# Substitutions in a nanobody against YtxJ

The target was the bacillithiol system redox-active protein YtxJ from Bacteroidota, possibly a single domain of it.

Target sequence: MDFFDFSPSISLEDIEKRSEKRRQIILKHSTRCIISSMALRNLTQCDAEADCWVLDLLNHRELSNEISVRYQITHQSPQIILLHHGEVQLSASHEQITCELLTKDYGQ

Starting nanobody, numbered sequentially along the chain: QVQLVESGGGLVQVGGSLRLSCVVSGSIFGNSVLGWYRQAPGKRREMVADIVGVDNAEYAGSVKGRFTISRDNAKKTSYLQMNNVKPEDTGVYYCRLVSLGMYWGQGTQVTVSS

Modelled complex:
């Protein structure tokens, strides 16, 4: 799994387009929160083919709000949103962010 | 930009000890995921250890009980203490940081000799 800084320089439309070829994960992440960093560690240990866009919640509140409105998913921290073929496949928050969710039969 | 610089690699005798250091430059260190990976010639890079915070460490089964990962947030440094080293510990050791992105050091060679 590859990890990228999700900054406003990339749009949600761009990520959706990328999801046509390879699963895309948006991780809402707080760098001040140990629970959020534990979720990040769980993802780093995952042998899954996906790109993970790490959104810094401390500095990108507007983008976080845009994600919640666009996908109709109530904001949580930490939170993942999995995109494939331009559609949300799953979301998970807090301790529910596990490698097992990413290695199941969601196109693997 | 975030840069990681490893040091402390070299030649060590079987059963000996070695301490690797990784100094992180840039603004991102705090609750980042710090890790150590290694790669032997012709093999895939493998996880050795990682740590979240100061006391939440995990280890590969092959090094558990022999290696210890730690971090010093004031010095922005990750450490890998390698004890009772074995020939299979030979390889290039890379530090890794994951926070808002994934960053790797250049690697440091560890060679275990008999």
């Amino acid at each position: 799994m590859d990890f990228f800084d999700f900054s406003p320089s990339i749009s949600l439309e761009d990520i959706e387009k990328r999801s046509e070829k390879r699963r895309q994960i948006i991780l809402k992440h707080s760098t001040r929160c140990i629970i959020s960093s534990m979720a990040l560690r769980n993802l780093t240990q995952c042998d899954a083919e996906a790109d993970c866009w790490v959104l810094d919640l401390l500095n990108h509140r507007e983008l976080s709000n845009e994600i919640s409105v666009r996908y109709q998913i109530t904001h949580q921290s930490p939170q993942i949103i999995l995109l494939h073929h331009g559609e949300v496949q799953l979301s998970a928050s807090h301790e529910q962010i596990t490698c097992e969710l990413l290695t199941k039969d969601y196109g693997q | 930009q975030v840069q990681l610089v490893e040091s402390g690699g070299g030649l060590v005798q079987v059963g000996g000890s070695l301490r690797l250091s990784c100094v992180v430059s840039g603004s991102i260190f705090g609750n980042s995921v710090l890790g150590w990976y290694r790669q032997a010639p012709g093999k895939r890079r493998e996880m050795v250890a990682d740590i979240v915070g100061v006391d939440n460490a995990e280890y590969a089964g092959s090094v558990k009980g022999r290696f210890t990962i730690s971090r010093d947030n004031a010095k922005k440094t990750s450490y890998l203490q390698m004890n009772n080293v074995k020939p299979e510990d030979t390889g290039v050791y890379y530090c890794r940081l994951v926070s808002l992105g994934m960053y790797w050091g250049q690697g440091t060679q560890v060679t275990v000799s008999s």

All structures and binding changes described here were predicted by computation, not measured.

## R96V

Relative to the reference (the best design so far, initially the starting nanobody), R96V did not appreciably alter the predicted association with the target. Arg96 in the binder's CDR3 had hydrogen-bonded to the target's Thr44, whereas valine made no lasting contact. Elsewhere, binder Asn31 gained contact with target Ile34, and binder Val33 lost target Leu40. The hydrogen bond appeared dispensable, but the mutant offered no advantage and was not kept.

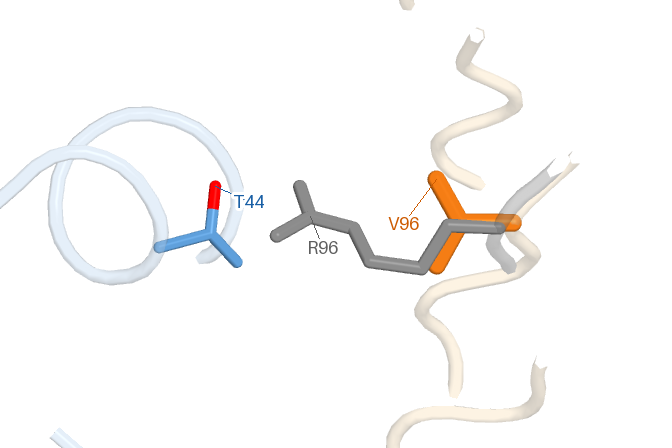
R96V beside target Thr44, with the old side chain in gray, the new one in orange and target residues in blue. Dashes in these pictures mark polar contacts in a single prediction; the text follows the consensus of the predictions, so the two can differ.

## V33Q/S99F

The V33Q/S99F mutant was predicted to bind far more weakly than the reference. Val33 in the binder's CDR1 had rested against the target's helical residues Leu40 and Arg41, while Ser99 in CDR3 only grazed target His29, Thr31, Leu40 and Val54. Both substitutions added bulk, but the mutant could not be placed reliably on the target, and this pair alone could not show which was responsible.

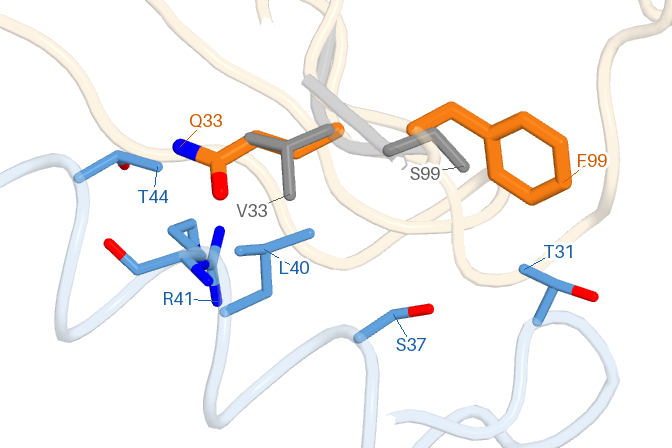
V33Q/S99F overlaid on the reference pose, near target Thr31, Leu40 and Arg41.

## E58A/L100T

Carrying E58A/L100T, the binder was severely impaired in predicted binding. Glu58 in its CDR2 had formed a salt bridge with target Arg41 and a hydrogen bond to Gln45. Its Leu100, in CDR3, had lain against target Thr31 and Asp56, with a backbone-to-backbone hydrogen bond to Asp5. No dependable complex emerged, and losing either the charge or the leucine could have been the cause.

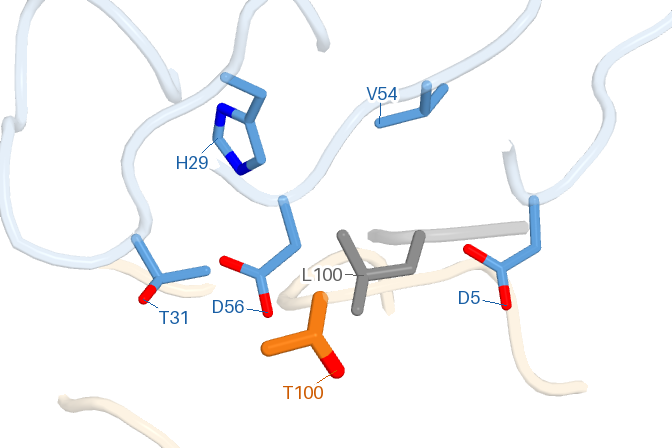
The L100T substitution with target Asp5, Thr31 and Asp56.

## A57V/L100R

For A57V/L100R, predicted binding was much lower, and the binding mode was unresolved. Ala57 in the binder's CDR2 had only brushed target Arg41. Arginine at binder position 100 might seem a good partner for the target's Asp5 and Asp56, but the pair gave no sign of such a benefit. The effect of Val57 could not be separated out.

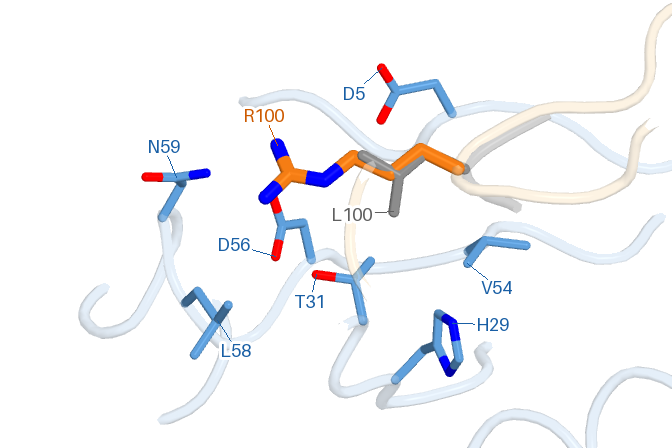
L100R overlaid on the reference pose, near target Asp5, Thr31 and Asp56.

## V52L/L100S

With V52L/L100S, predicted binding worsened. Val52 in the binder's CDR2 had nestled among target Ile34, Ser37, Met38 and Arg41, whereas the longer leucine kept only Met38. Binder Ser100 still touched target Asp56 but lost Thr31 and the backbone bond to Asp5. New contacts nearby, including a backbone hydrogen bond from binder Ser99 to target His29, evidently did not compensate for the poorer fit at both sites.

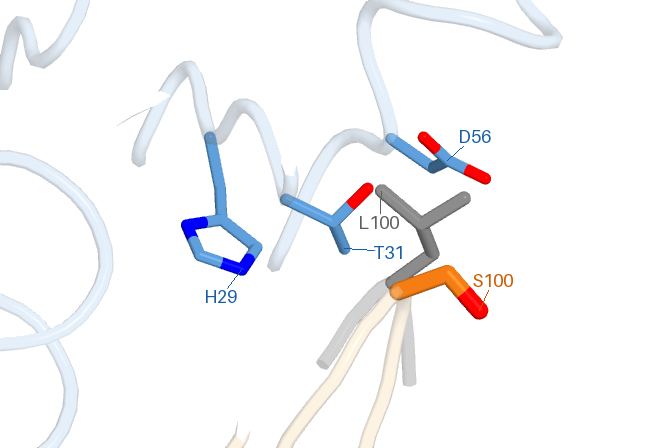
L100S with target His29, Thr31 and Asp56, the reference binder overlaid on the mutant's pose.

## L100S

Given L100S alone, predicted binding dropped sharply, and no credible pose remained. This isolated binder position 100: a small polar side chain probably could not cover the surface around target Thr31 and Asp56 as leucine had. The contacts did not explain why the loss had been milder alongside V52L.

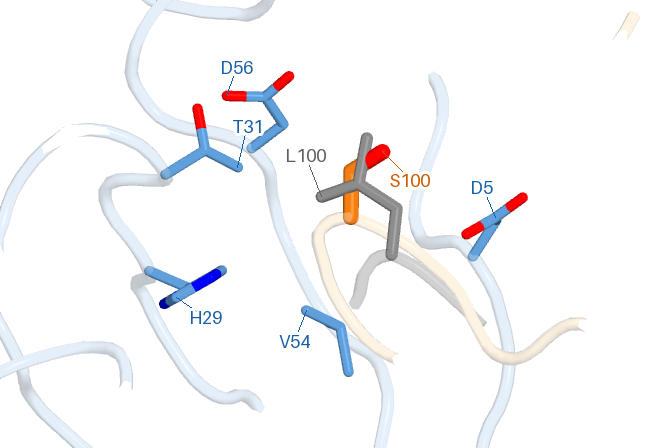
L100S among target Asp5, His29, Thr31, Val54 and Asp56.

## N31D/R96Y

Relative to the reference, N31D/R96Y greatly weakened the predicted association, leaving the pose uncertain. Asn31 in the binder's CDR1 had made a backbone hydrogen bond to target Ser37. Since valine had been tolerated at binder position 96, losing the arginine's bond to target Thr44 seemed an insufficient explanation. The new negative charge or the bulky tyrosine were likelier causes.

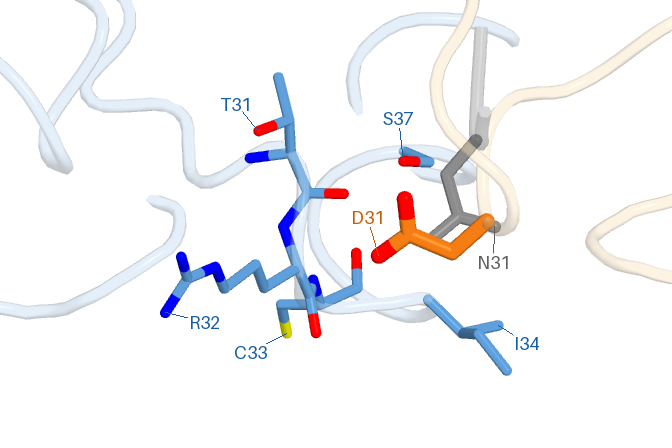
The N31D substitution near target Thr31, Ile34 and Ser37.

## E58N

The E58N mutant was predicted to bind more weakly than the reference. Shorter and uncharged, binder Asn58 hardly reached target Arg41, and both the salt bridge and the hydrogen bond to target Gln45 disappeared. Polarity alone was apparently not enough here, as glutamate supplied both charge and reach.

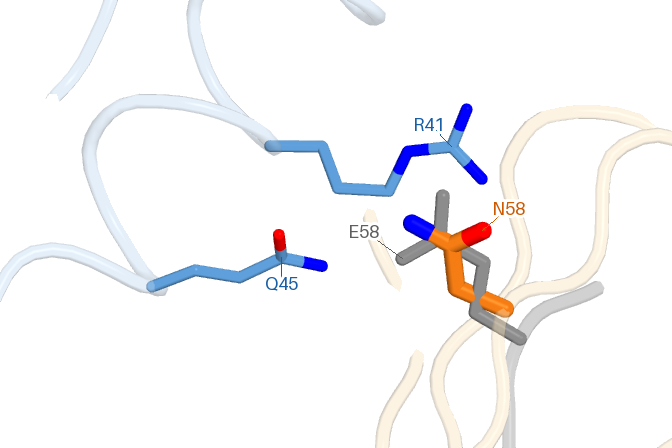
E58N facing target Arg41 and Gln45.

## N56R

Carrying N56R, the binder was essentially unchanged in predicted binding. Asn56 in its CDR2 had leaned on target Met38 and made a backbone hydrogen bond to Arg41. Arginine preserved both and extended to target Ile34, so the site seemed to accept a long, positive side chain without rewarding it. The reference was retained.

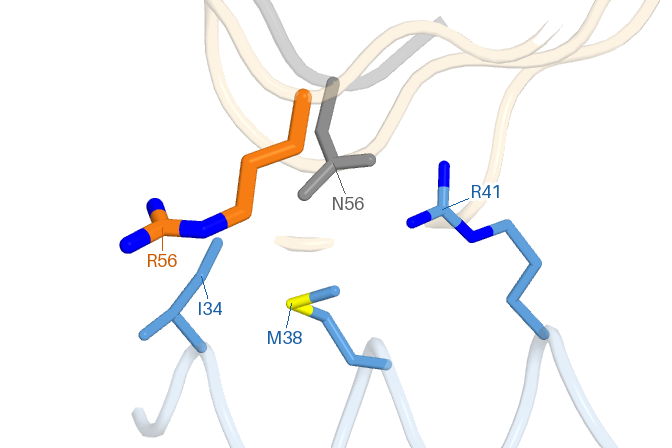
N56R alongside target Ile34, Met38 and Arg41.

## N56D

For N56D, predicted binding was lower. The binder's new aspartate formed a salt bridge with target Arg41 but gave up the Met38 contact and the backbone hydrogen bond, and binder Val52 lost target Ile34. Arg41 already paired with the binder's Asp50 and Glu58, so another acid may have added too little to repay the loss of contacts that asparagine and arginine both maintained.

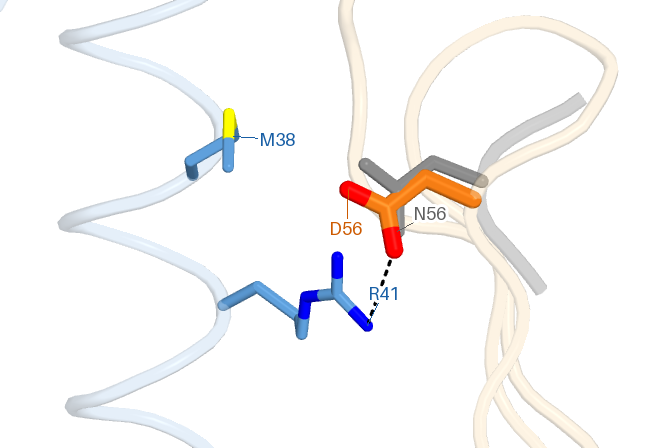
N56D next to target Met38 and Arg41.

## M102V

With M102V, predicted binding worsened greatly. Met102 in the binder's CDR3 had lain against Phe3 on the target's N-terminal strand. Valine is also hydrophobic, but it branches close to the backbone and may have fitted this strand poorly. Without a trustworthy pose, that explanation remained tentative.

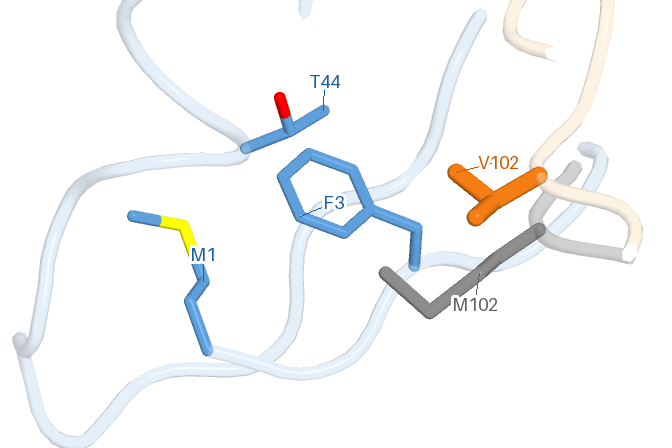
M102V near target Met1, Phe3 and Thr44.

## N56D/L100V

Given N56D/L100V, predicted binding fell steeply, and the complex could not be modelled with confidence. N56D alone had produced a smaller decline, which suggested that shortening binder Leu100 added to the damage. Valine's hydrophobicity may have been of little use without the length to span target Thr31 and Asp56.

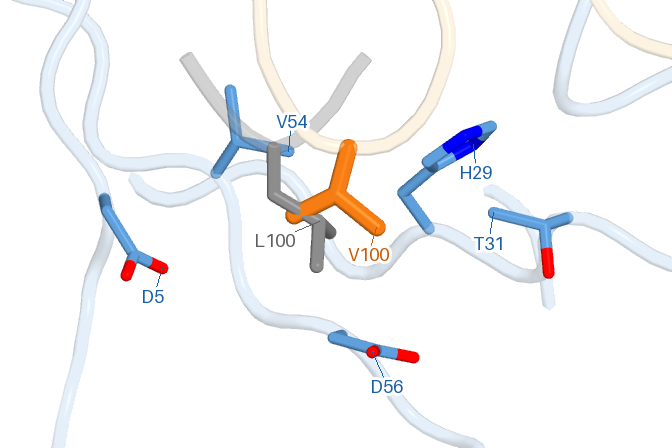
The L100V substitution with target Asp5, Thr31 and Asp56.

## N31L/L100F

Relative to the reference, N31L/L100F left the predicted association about the same. Binder Leu31 kept the backbone bond to target Ser37 and settled along the stretch from Thr31 to Ile34. Binder Phe100 spread across target Asp5, His29, Thr31, Val54, Leu55 and Asp56, but lacked the backbone bond to Asp5, and binder Val52 lost target Ile34. A large hydrophobic residue thus seemed acceptable at position 100, at least alongside Leu31. Broader contact brought no net gain, and neither substitution was kept.

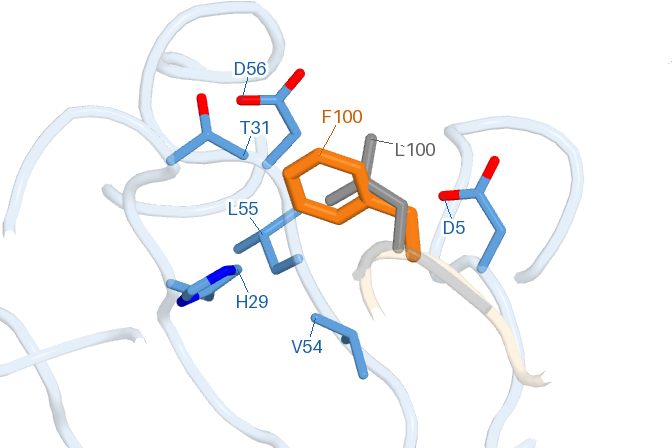
L100F against target Asp5, His29, Thr31, Val54, Leu55 and Asp56.

## V33S/S99A

The V33S/S99A mutant was predicted to bind more weakly than the reference. Binder Ser33 retained target Arg41 but lost Leu40, and Ala99 merely skimmed target His29 and Leu40. Despite new contacts elsewhere, the binder's Asp50 and Glu58 lost their hydrogen bonds to target Gln45, and its Asn56 lost the backbone bond to Arg41. The decline may have come from this loosened polar network, though neither substitution was tested alone.

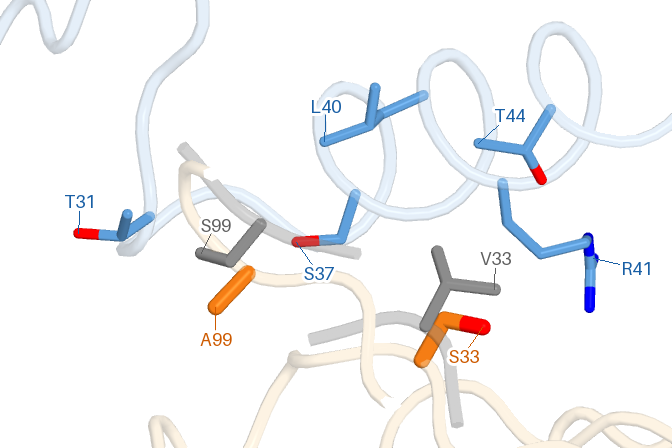
V33S/S99A near target Thr31, Leu40 and Arg41.

## S99F

Carrying S99F alone, the binder improved in predicted binding, and this mutant became the reference. Where serine had made only glancing contacts, the aromatic ring rested on target Thr31. Binder Arg96 gained a hydrogen bond to the backbone of target Thr44, and binder Met102 reached target Asp2. Meanwhile, binder Leu100 lost target Thr31 and its backbone bond to Asp5, and binder Val52 lost target Ile34.

The ring probably filled underused space and reseated CDR3. In hindsight, the large loss with V33Q/S99F pointed to Gln33, alone or in combination with the ring.

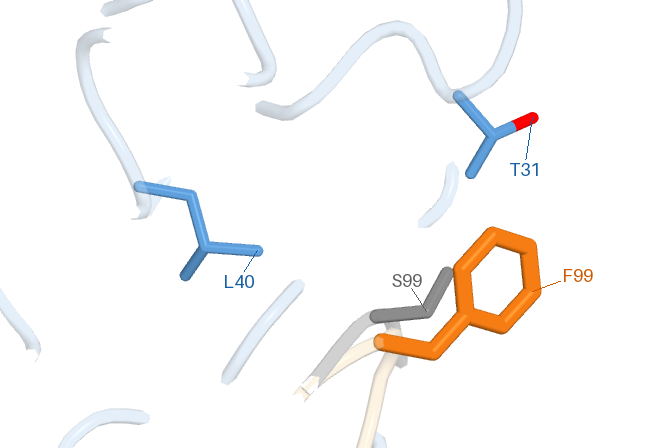
S99F with target Thr31 and Leu40.

## G101N/M102S

For G101N/M102S, predicted binding was higher than for the S99F reference, and both substitutions were carried forward. Binder Gly101 had scarcely met target Phe3 and Asp5, whereas asparagine lay against Asp5 and hydrogen-bonded to its backbone. Binder Ser102 gave up methionine's contact with target Asp2 but stayed against Phe3, bonding to that residue's backbone through both its own backbone and its hydroxyl. Binder Arg96 exchanged its bond to the target's Thr44 side chain for one to the Met1 backbone, and framework Met47 gained contact with target Gln45.

An exposed strand offers backbone groups that short polar side chains can satisfy, which valine's side chain could not have done at position 102. This plausibly explained the gain, although the credit belonged to the pair.

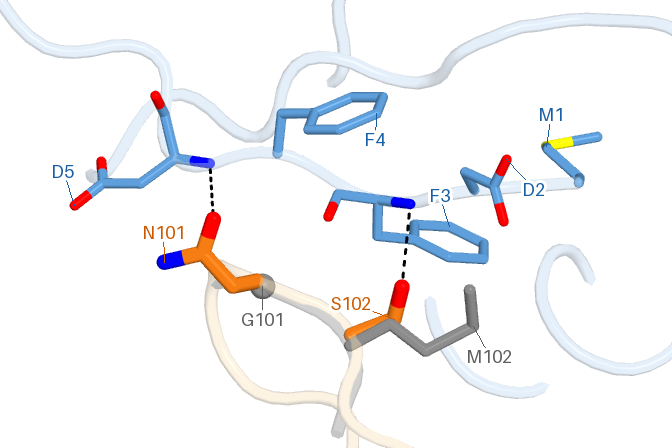
G101N/M102S along the target's N-terminal residues, Met1 to Asp5.

## F99V

With F99V, predicted binding worsened greatly against the S99F/G101N/M102S reference, and the substitution was discarded. Like the original serine, valine only grazed target His29, Thr31, Leu40 and Val54. The hydrogen bonds from binder Arg96 to the target's Met1 backbone and from the Ser102 side chain to the Phe3 backbone also vanished. The ring therefore seemed to help position the rest of CDR3, which a smaller hydrophobic group could not do.

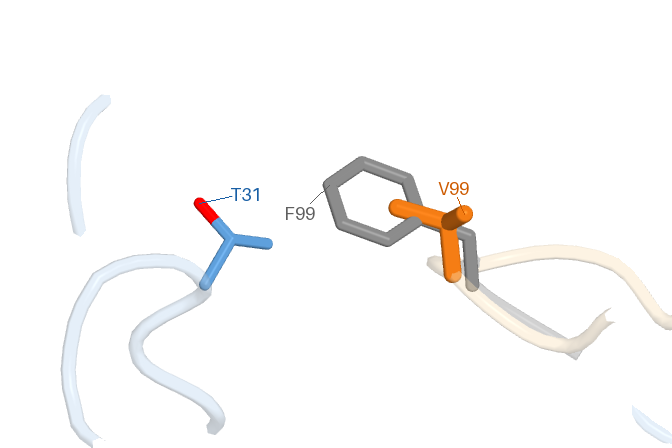
F99V beside target Thr31.

## The final design and what the target favored

The best design overall carried S99F/G101N/M102S. It was predicted to bind far better than the starting nanobody, with a confidently modelled interface.

Final sequence: QVQLVESGGGLVQVGGSLRLSCVVSGSIFGNSVLGWYRQAPGKRREMVADIVGVDNAEYAGSVKGRFTISRDNAKKTSYLQMNNVKPEDTGVYYCRLVFLNSYWGQGTQVTVSS

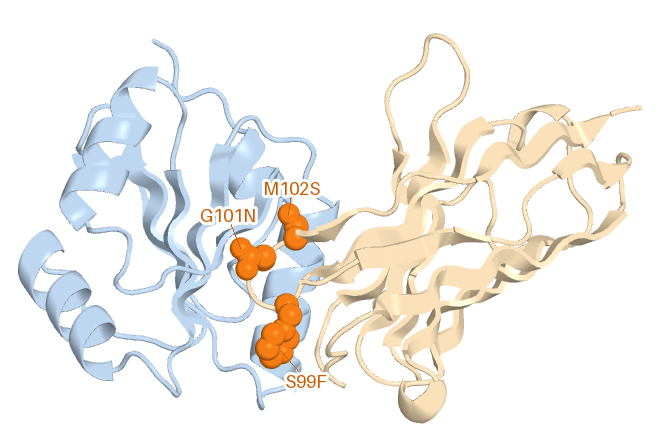
The whole final complex, with the target in pale blue, the binder in pale orange and the side chains that differ from the start as orange spheres.

On the target's helix, the predictions favored acidic partners for Arg41 and Gln45, supplied by binder Glu58 and by Asp50, which was never varied. The compact binder residues Val33 and Val52 fitted beside them, although their replacements were tested only in pairs. Binder position 56 accepted asparagine or arginine. In the final model, the framework also contributed, with Tyr37, Arg44 and Met47 meeting target Thr44, Asp47 and Gln45, respectively.

In CDR3, the predictions favored an aromatic ring at position 99 against target Thr31 and a large hydrophobic residue at 100 near target Val54 and Asp56. The short polar pair Asn101 and Ser102 suited the target's backbone at Asp5 and Phe3. Binder Val98, also never varied, sat against target Phe3, Leu40 and Thr44.

The predictions argued against removing the binder's acid at 58, adding another at 56, shrinking 99 or 100, and placing valine at 102. Extra contact or a new salt bridge was not enough in itself: the favored substitutions complemented the target's N-terminal strand and Thr31 loop while preserving the polar network around its Arg41.